Editing a minibinder against very short patch repair endonuclease

The target was very short patch repair endonuclease from Pseudomonadota, an enzyme that nicks DNA at T:G mismatches. Its binding site combined a largely nonpolar helix near the N-terminus, a patch of aromatic and proline side chains, and a cluster of arginines.

Target sequence: MKPKIIQIPDAIRSATMRAVKSANTKPEMIVRSLAHRLGFRFRLHCKALRGCPDLVFAARRKAIFVNGCFWHGHDCRRGARTPKTNVVYWRTKIANNRRRDAAAQADLAAAGWAVLTVWECETRSLETLRTRLLSFLS

Starting binder, 91 residues: MKKRIKALIKILEMILKVIEENFDESIKESLMFLYEFFLTIVDDAEEDPDKEELYEKLEIAEPYFKRVLKSSDAEEAYKNLKKLLKELKKA

Computed backbone of the complex, before any changes:
């Protein structure tokens, strides 16, 4: 009898998700904080819009998606390290994410919304991010 | 950064204890999430000039992490995970 096996996998998953979640929520928080400091008003995670953008600036008809580079297959150093070519499961999951992203952006554009995608790696330079947000939101 | 490496090692050690009997989709998924977590540390170390030695050691460890992800059975995964942990503990 090995009750340790059942308990250990649950503990492993919990510890794993806690570590990953802490690392992955930072990009969205950086963008939210910066947009707020720049004086823009927005709503979070508006489910009424296709793709549920992370930030919605309704008065301006503008939406921002903050995407993880690994899971959304961004063409950058982090996204290039994703083992897409060697593991069918991950290749399919990432391709589905990219397809869903493209469809949501196209639908929003057709409905008259301007859309900006901010990649995780692009939140590492606050000066560059500030310029992009000002240009997009002004 | 030191805190995240310790957390990574701790979780990988938990997996090592069970992987020979539990190399299933749940463990494989956890390993992929941990690889993403590892890459966040690599990227942060690469950008920090005071962490060049750490960055180099993490780059040495990365191929071993990829071998764990590509393992076809529990015995292969166990052997690769032991090697990965050995390299990570040098950092």
């Amino acid at each position: 009898m090995k009750p340790k096996i059942i308990q250990i996998p649950d503990a492993i998953r919990s510890a794993t998700m806690r570590a990953v979640k802490s690392a992955n929520t930072k990009p969205e928080m950086i963008v939210r904080s910066l947009a707020h400091r720049l004086g823009f008003r927005f709503r979070l995670h508006c489910k009424a819009l296709r793709g549920c953008p992370d930030l919605v600036f309704a008065a301006r008809r503008k939406a921002i998606f903050v995407n993880g580079c690994f899971w959304h297959g961004h063409d950058c150093r982090r996204g290039a390290r994703t083992p897409k070519t060697n593991v069918v499961y991950w290749r399919t999951k990432i391709a589905n994410n990219r397809r869903r992203d493209a469809a949501a952006q196209a639908d929003l554009a057709a409905a008259g919304w301007a859309v900006l995608t901010v990649w995780e790696c692009e939140t590492r330079s606050l000066e560059t991010l500030r310029t992009r947000l000002l240009s997009f939101l002004s | 950064m030191k805190k995240r490496i310790k957390a990574l090692i701790k979780i990988l050690e938990m997996i090592l204890k069970v992987i020979e009997e539990n190399f299933d989709e749940s463990i494989k998924e956890s390993l992929m999430f941990l690889y993403e977590f590892f890459l966040t540390i690599v990227d942060d170390a690469e950008e920090d000039p005071d962490k060049e030695e750490l960055y180099e050691k993490l780059e040495i460890a990365e191929p071993y992490f990829k071998r764990v992800l590509k393992s076809s059975d529990a015995e292969e995964a166990y052997k690769n995970l032991k090697k990965l942990l050995k390299e990570l503990k040098k950092a």

Every structure and outcome here came from computational prediction, with nothing measured in an assay.

In the starting design, binder helix 1 lay against target I8, A11, I12 and A15. Helix 2 ran across the target's N-terminal helix, over F70, W71 and P83, and on to R77, R78 and R124, while helix 3 reached target R81 and P83. Each variant was made from the running best, initially this design, and compared with it. All edits were to the binder.

1. The first variant combined I11L, in helix 1, with D44Y, in helix 2. I11 had rested on target A15, and D44 had formed a salt bridge with target R124. The prediction flagged a possible loss of affinity, and the edits were dropped. The variant could not be placed reliably on the target, so its contacts were unknown. Trading a charge partner of arginine for a bulky ring was a plausible cause, although the different branching of leucine may also have mattered.

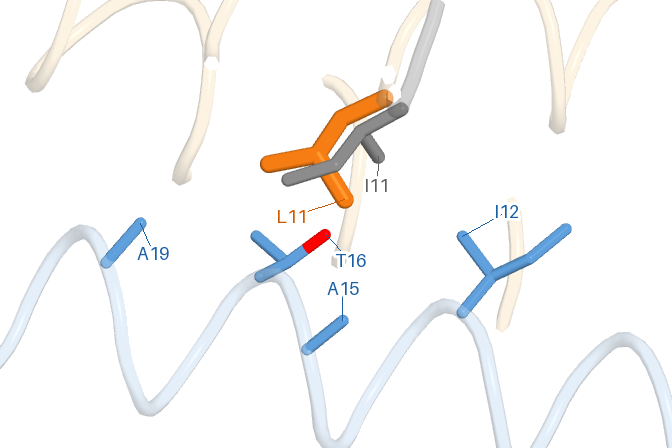
I11L beside target I12, A15, T16 and A19, with the old side chain in gray, the new one in orange and target residues in blue. These views use one predicted model apiece and draw its polar contacts as dashes; the text follows the consensus of the predictions, so the two can differ.

2. Y35D replaced a helix 2 tyrosine that had lain against target F70 and P83. The edit was predicted to make a looser binder than the running best, so Y35 stayed. No dependable bound arrangement emerged. Aromatic rings fit well against phenylalanine and proline, whereas aspartate offers little nonpolar surface and is costly to remove from water, which probably explained the loss.

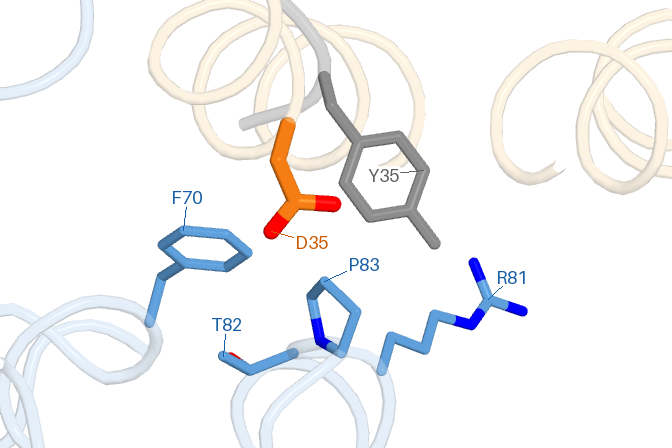
Y35D laid onto the earlier design's pose, with target F70, R81, T82 and P83.

3. E46K and E47D altered the end of helix 2, where E46 had paired with target R77, and E47 had both leaned on and paired with target R124. In this variant, the modelled interaction with the target was preserved, and the running best was unchanged. D47 kept the salt bridge to R124, while K46 put a positive charge near R77. A flexible lysine may have eased that repulsion by letting water screen its charge.

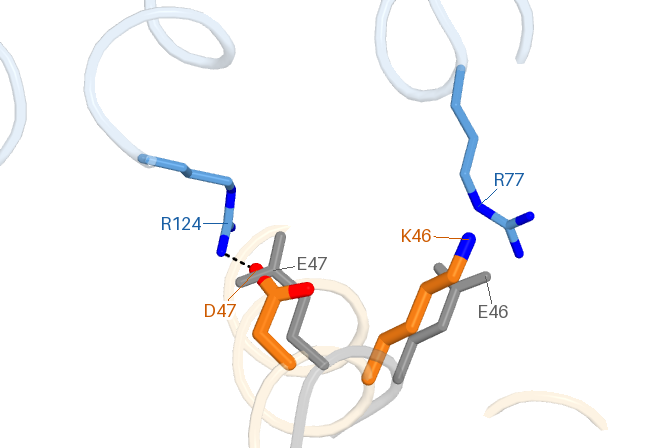
E46K and E47D with target R77 and R124.

4. M32S, T40D and E46K all fell in helix 2. M32 had nestled against target F70, P83 and W90, T40 had grazed target A23, R78 and E120, and E46 had paired with target R77. After these edits, the binder was predicted to hold the target more loosely than the running best did, and none was kept. Its position on the target was uncertain. Because E46K had been tolerated in variant 3, suspicion fell on the loss of methionine's nonpolar bulk or on the new charge at position 40.

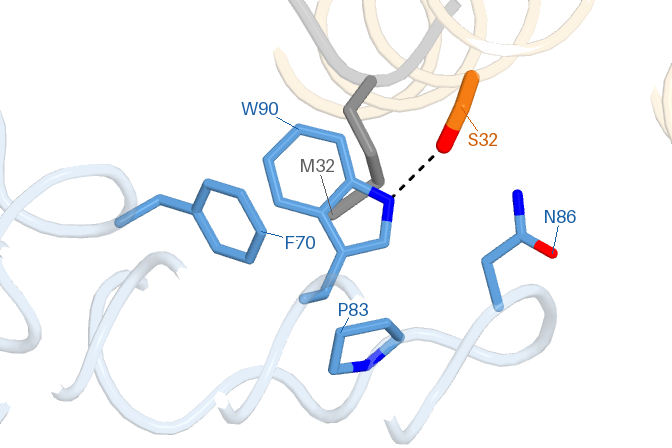
M32S with target F70, P83, N86 and W90.

5. N22S, in a loop, accompanied Y55E and E62A, in helix 3. N22 and Y55 had only brushed target I5 and R77, respectively, while E62 had lain along target R81 in a salt bridge. Had these edits been adopted, the target would have been held more weakly, by prediction, so they were set aside. No trustworthy complex was obtained. Losing the R81 pairing might have contributed, but its effect could not be separated from the other changes.

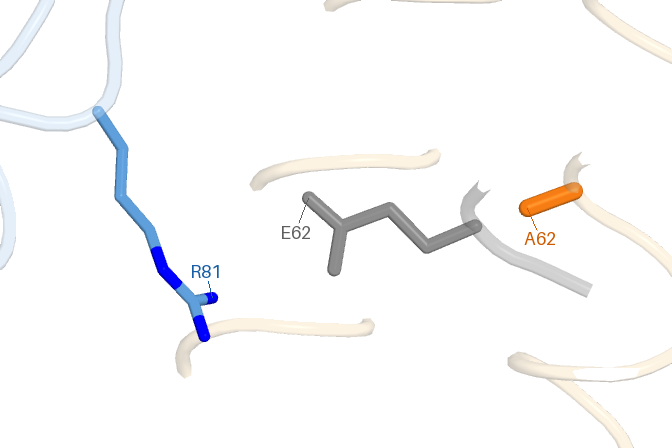
E62A with target R81.

6. D43Q changed a helix 2 aspartate that had formed a salt bridge with target R78. The computed result flagged a possible affinity loss, and D43 was retained. The placement of the variant was too uncertain to assign contacts. Glutamine can form hydrogen bonds but is longer and uncharged, so this single edit suggested that a short acid suited this spot among the arginines.

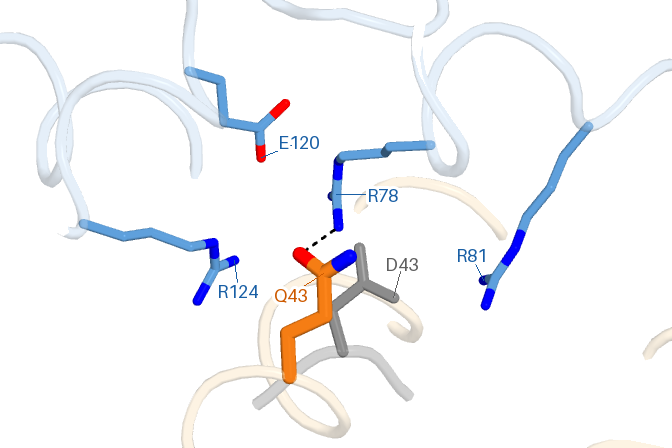
D43Q with target R78, R81, E120 and R124.

7. E59K reversed the charge of a helix 3 residue that had paired with target R81. The binder was expected to be neither tighter nor looser than the running best, and the edit was not carried forward. K59 sat near the like charge of R81 without evident penalty. The original salt bridge probably contributed little, as is common when water competes for both partners.

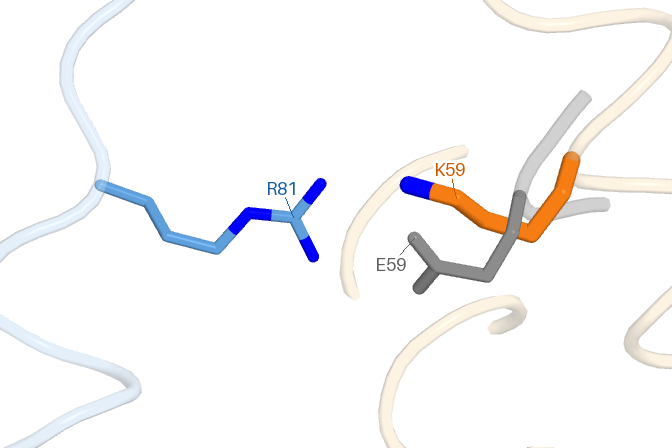
E59K with target R81.

8. M32I and F33L, in helix 2, were joined by E62W. M32 had contacted target F70, P83 and W90, F33 had fitted against target T16, M17, V20 and W71, and E62 had paired with target R81. In this variant, the predicted interaction was weakened, and the edits were discarded. No reliable binding geometry was found. Positions 32 and 33 both remained hydrophobic, which hinted that shape mattered there, although the large tryptophan could also have been responsible.

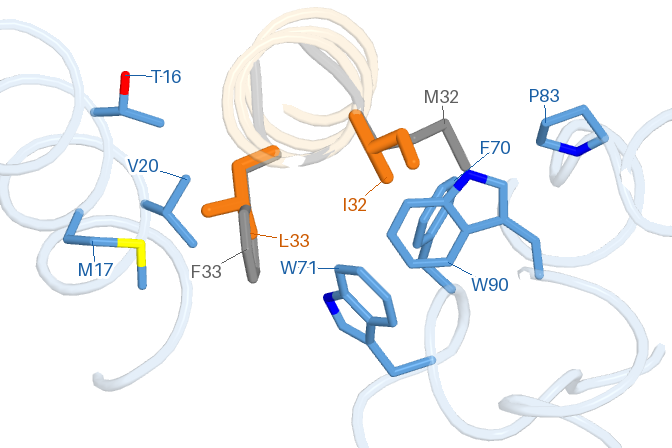
F33L and M32I laid onto the earlier design's pose, with target M17, V20, F70, W71, P83 and W90.

9. E20R changed a helix 1 residue with no lasting target contact. It came with E36I, in helix 2, where the glutamate had lain on target F70 and W71 and hydrogen-bonded to target N24 and W71. After these edits, the binder was predicted to hold on more tightly, and it became the running best. R20 stayed clear of the target, while I36 settled against F70, W71 and P83. Binder E29 gained contact with target Y89 and binder F33 with target W90, though binder Y35 lost target F70 and binder L39 lost target F70 and R78. Replacing a charge with a hydrocarbon in the aromatic patch was the likelier source of the gain, but neither edit was tested alone.

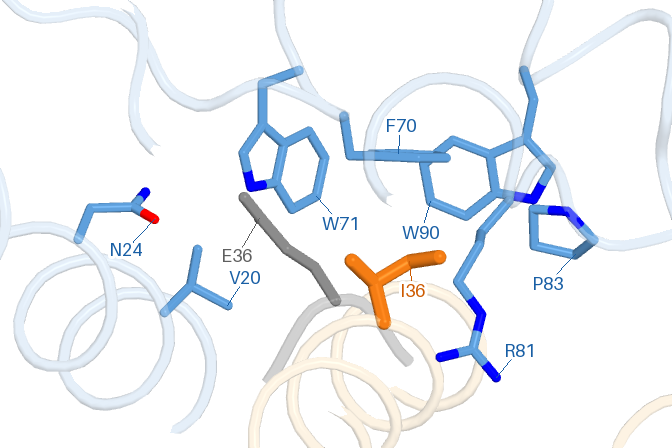
E36I with target N24, F70, W71, P83 and W90.

10. E29G, I36V, D44N and E46L were spread along helix 2. E29 had touched and hydrogen-bonded to target Y89, I36 had covered target F70, W71 and P83, D44 had paired with target R78, and E46 had skimmed target R77. The prediction flagged a possible large loss of affinity, and all were rejected. The variant had no well-defined place on the target. Several costs may have added up, since glycine destabilizes helices, valine fills less space than isoleucine, and asparagine lacks aspartate's charge.

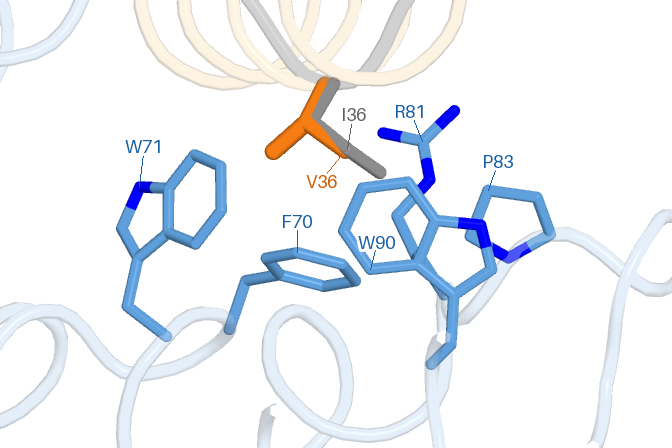
I36V with target F70, W71, R81, P83 and W90.

11. L69N replaced a helix 3 leucine that by now only grazed target T85. It was predicted to make the binder looser than the running best and was not taken up. N69 likewise grazed T85, but the binder shifted on the target, and binder D43 no longer rested against target R78. The loss therefore seemed indirect, arising from how this particular design was seated.

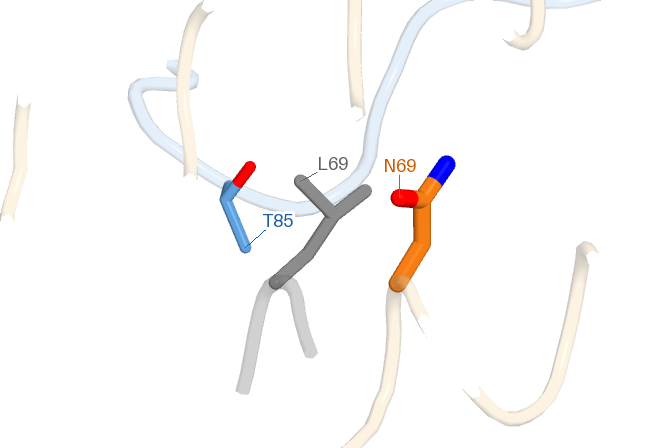
L69N with target T85.

12. N22F, D43Y, D44H and E47W introduced rings into a loop and helix 2. N22 had made no steady contact, but the acids had formed salt bridges with target arginines: D43 with R77, R78 and R81, D44 with R78, and E47 with R78 and R124. Adopting the set was expected to leave the target more weakly held, so the running best stood. In a shifted pose, F22 met target K2, Y43 lay on target R78, E120 and R124, H44 hydrogen-bonded to E120, and W47 reached target K26, I30 and R124. The new packing apparently did not repay the lost charge pairing.

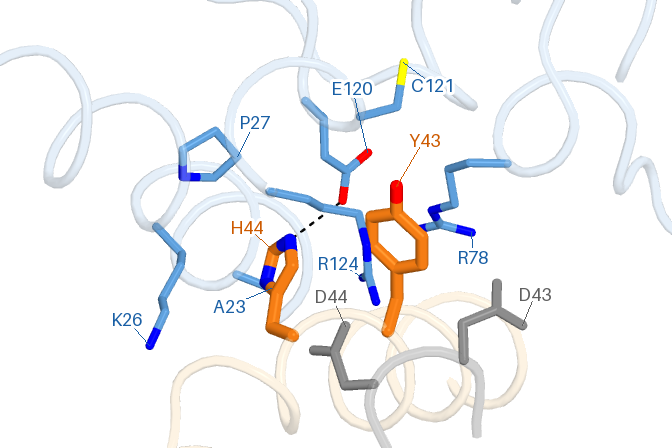
D43Y and D44H with target residues including K26, R78, E120 and R124.

13. N22S, I36E, E62F and the helix 4 edit A77Y came together. N22 and A77 had been free of the target, E62 had brushed target R81, and I36 had sat on target F70, W71 and P83. The modelled outcome flagged a possible affinity loss, and the set was dropped. E36 regained its hydrogen bond to W71 but lacked the P83 contact, and binder F33 lost target W90. S22 and F62 made no steady contact, and Y77 grazed target N86. Binder Y35 gained a hydrogen bond to the backbone of R81, and binder L39 regained F70. Read alongside variant 9, this supported a preference for isoleucine over glutamate at position 36, without isolating it.

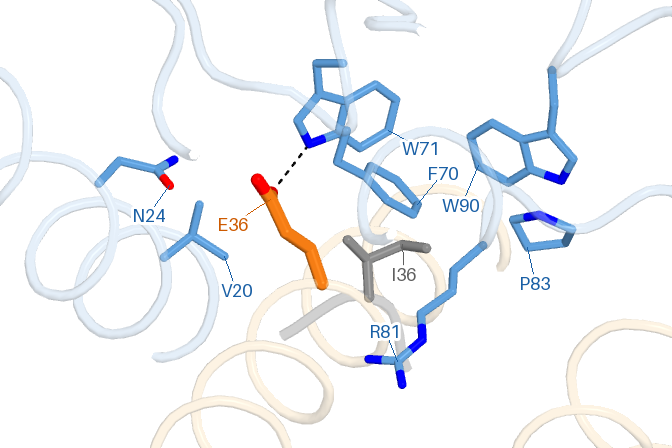
I36E with target N24, F70, W71, P83 and W90.

14. R4D in helix 1 and D24L in a loop were combined with F37Y in helix 2 and E62L in helix 3. R4 and D24 had lacked stable contacts, F37 had lain over target A19 and A23, and E62 had brushed target R81. The set was predicted to make a tighter binder, which became the running best. D4 formed a salt bridge with target K26, Y37 covered the same alanines, and neither leucine engaged the target. Binder F33 lost its contact with target V20. The new charge pair was the most visible explanation, though its share of the gain was unknown.

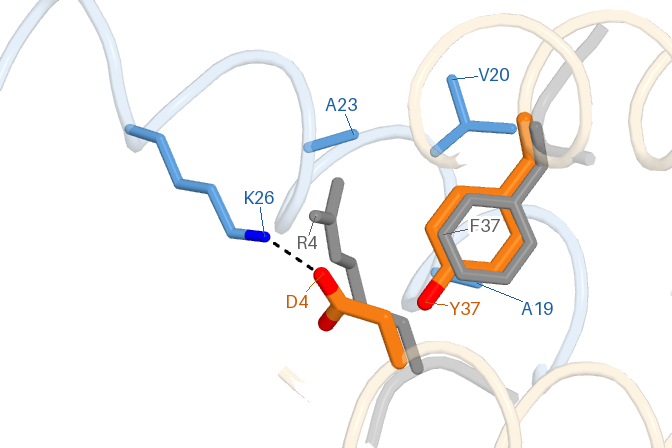
F37Y and R4D with target A19, V20, A23 and K26.

15. D4Q, F33M and Y37F were tried with the loop edit S72K. D4 had paired with target K26, F33 had contacted target T16, M17, W71 and K93, Y37 had covered target A19 and A23, and S72 had no steady partner. In this variant, the computed interaction was preserved, and the running best remained. Q4 only grazed A23, M33 exchanged K93 for target V20, F37 kept the alanines, and K72 stayed unengaged. Unless opposing effects cancelled, the K26 salt bridge was dispensable here and methionine could stand in at position 33.

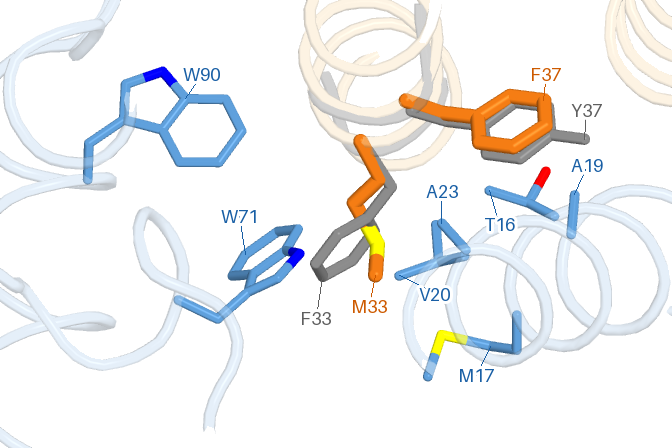
F33M and Y37F with target T16, M17, A19, V20, A23 and W71.

16. Y37F was next combined with E46K and E47D. Y37 had rested on target A19 and A23, E46 had paired with target R77, and E47 with target R78 and R124. After these edits, the binder was predicted to grip the target more tightly, and all three were carried forward. F37 kept the same partners, and K46 lay near the like charge of R77. D47 formed salt bridges with R77 and R78 while still touching R124. The shorter acid may have fitted the arginine cluster better in this design, but the same edits at 46 and 47 had made no clear difference in variant 3, so the background or Y37F probably mattered too.

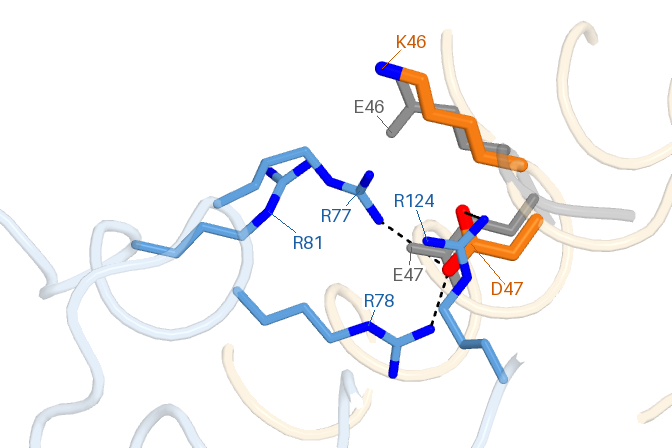
E47D and E46K with target R77, R78, R81 and R124.

17. L69N was made in the new running best, where the leucine still only grazed target T85. With this edit adopted, the target was expected to be held more tightly, and the variant became the running best. N69 made the same glancing contact, so the contacts did not explain the gain. The identical edit had been unfavorable in variant 11, which implied that its effect depended on the edits accepted in between.

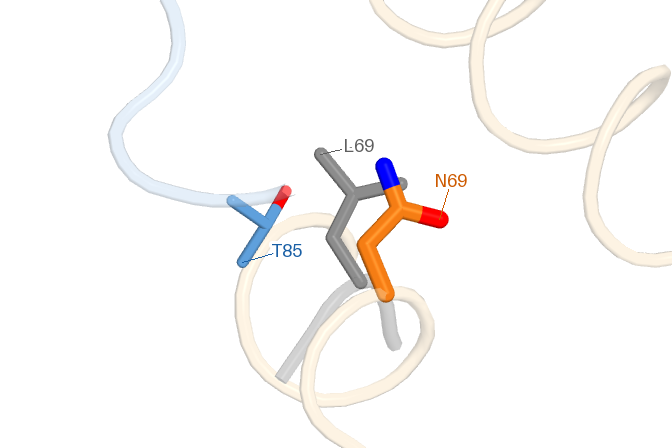
L69N with target T85.

18. D4R and D47E restored two starting residues. D4 had paired with target K26, and D47 with target R77, R78 and R124. The prediction flagged a possible large affinity loss, and both aspartates were kept. R4 found no steady partner, and E47 paired with R78 and R124 but not R77. Binder D43 also lost its salt bridge to R77 and its backbone hydrogen bond to R78. Since losing the K26 pairing had been tolerated in variant 15, disruption of the arginine network seemed the likelier cause, although a positive charge facing K26 could have added to it.

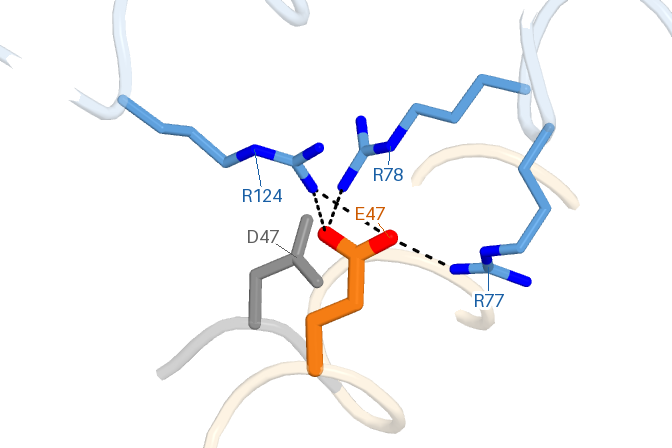
D47E with target R77, R78 and R124.

The best design overall was variant 17, which carried R4D, E20R, D24L, E36I, E46K, E47D, E62L and L69N. It was predicted to be a far better binder than the starting design, and its interface was modelled with confidence.

Final sequence: MKKDIKALIKILEMILKVIRENFLESIKESLMFLYIFFLTIVDDAKDDPDKEELYEKLEIALPYFKRVNKSSDAEEAYKNLKKLLKELKKA

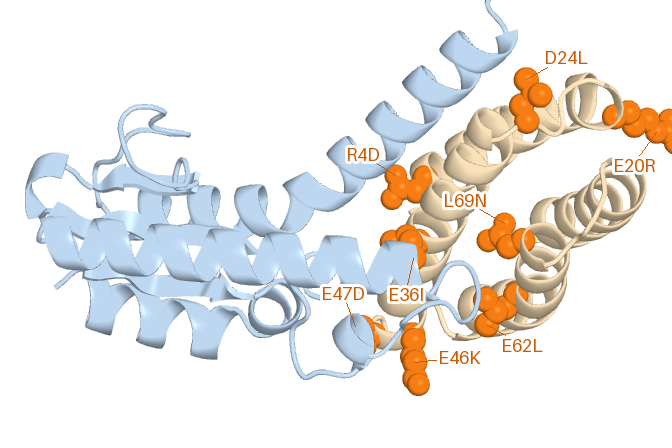
The whole final complex, with the target in pale blue, the binder in pale orange and side chains that differ from the start as orange spheres.

The predictions favored a binder whose helix 2 was nonpolar where it crossed the target's aromatic patch and acidic where it met the arginines. Binder M32, F33, Y35 and I36 together covered target F70, W71, P83, Y89 and W90, a surface that appeared to call for sizeable hydrophobic or aromatic side chains. Along the target's N-terminal helix, binder I11, M14, I15, V18, I27 and L34 supplied nonpolar packing, and either phenylalanine or tyrosine served at position 37. Against target R77, R78, R81 and R124, the favored arrangement had aspartates at binder positions 43, 44 and 47, with the most direct evidence for D43. Binder D4 added a pairing with target K26 that seemed optional.

The predictions disfavored aspartate at binder position 35 and glutamine at 43. They also went against combinations that replaced M32, shrank I36 or returned it to glutamate, or exchanged the acids at 43, 44 and 47 for neutral or aromatic residues. Lysine was tolerated at 46 and 59, so not every salt bridge needed preserving, and the preferred residue at position 69 depended on the rest of the design.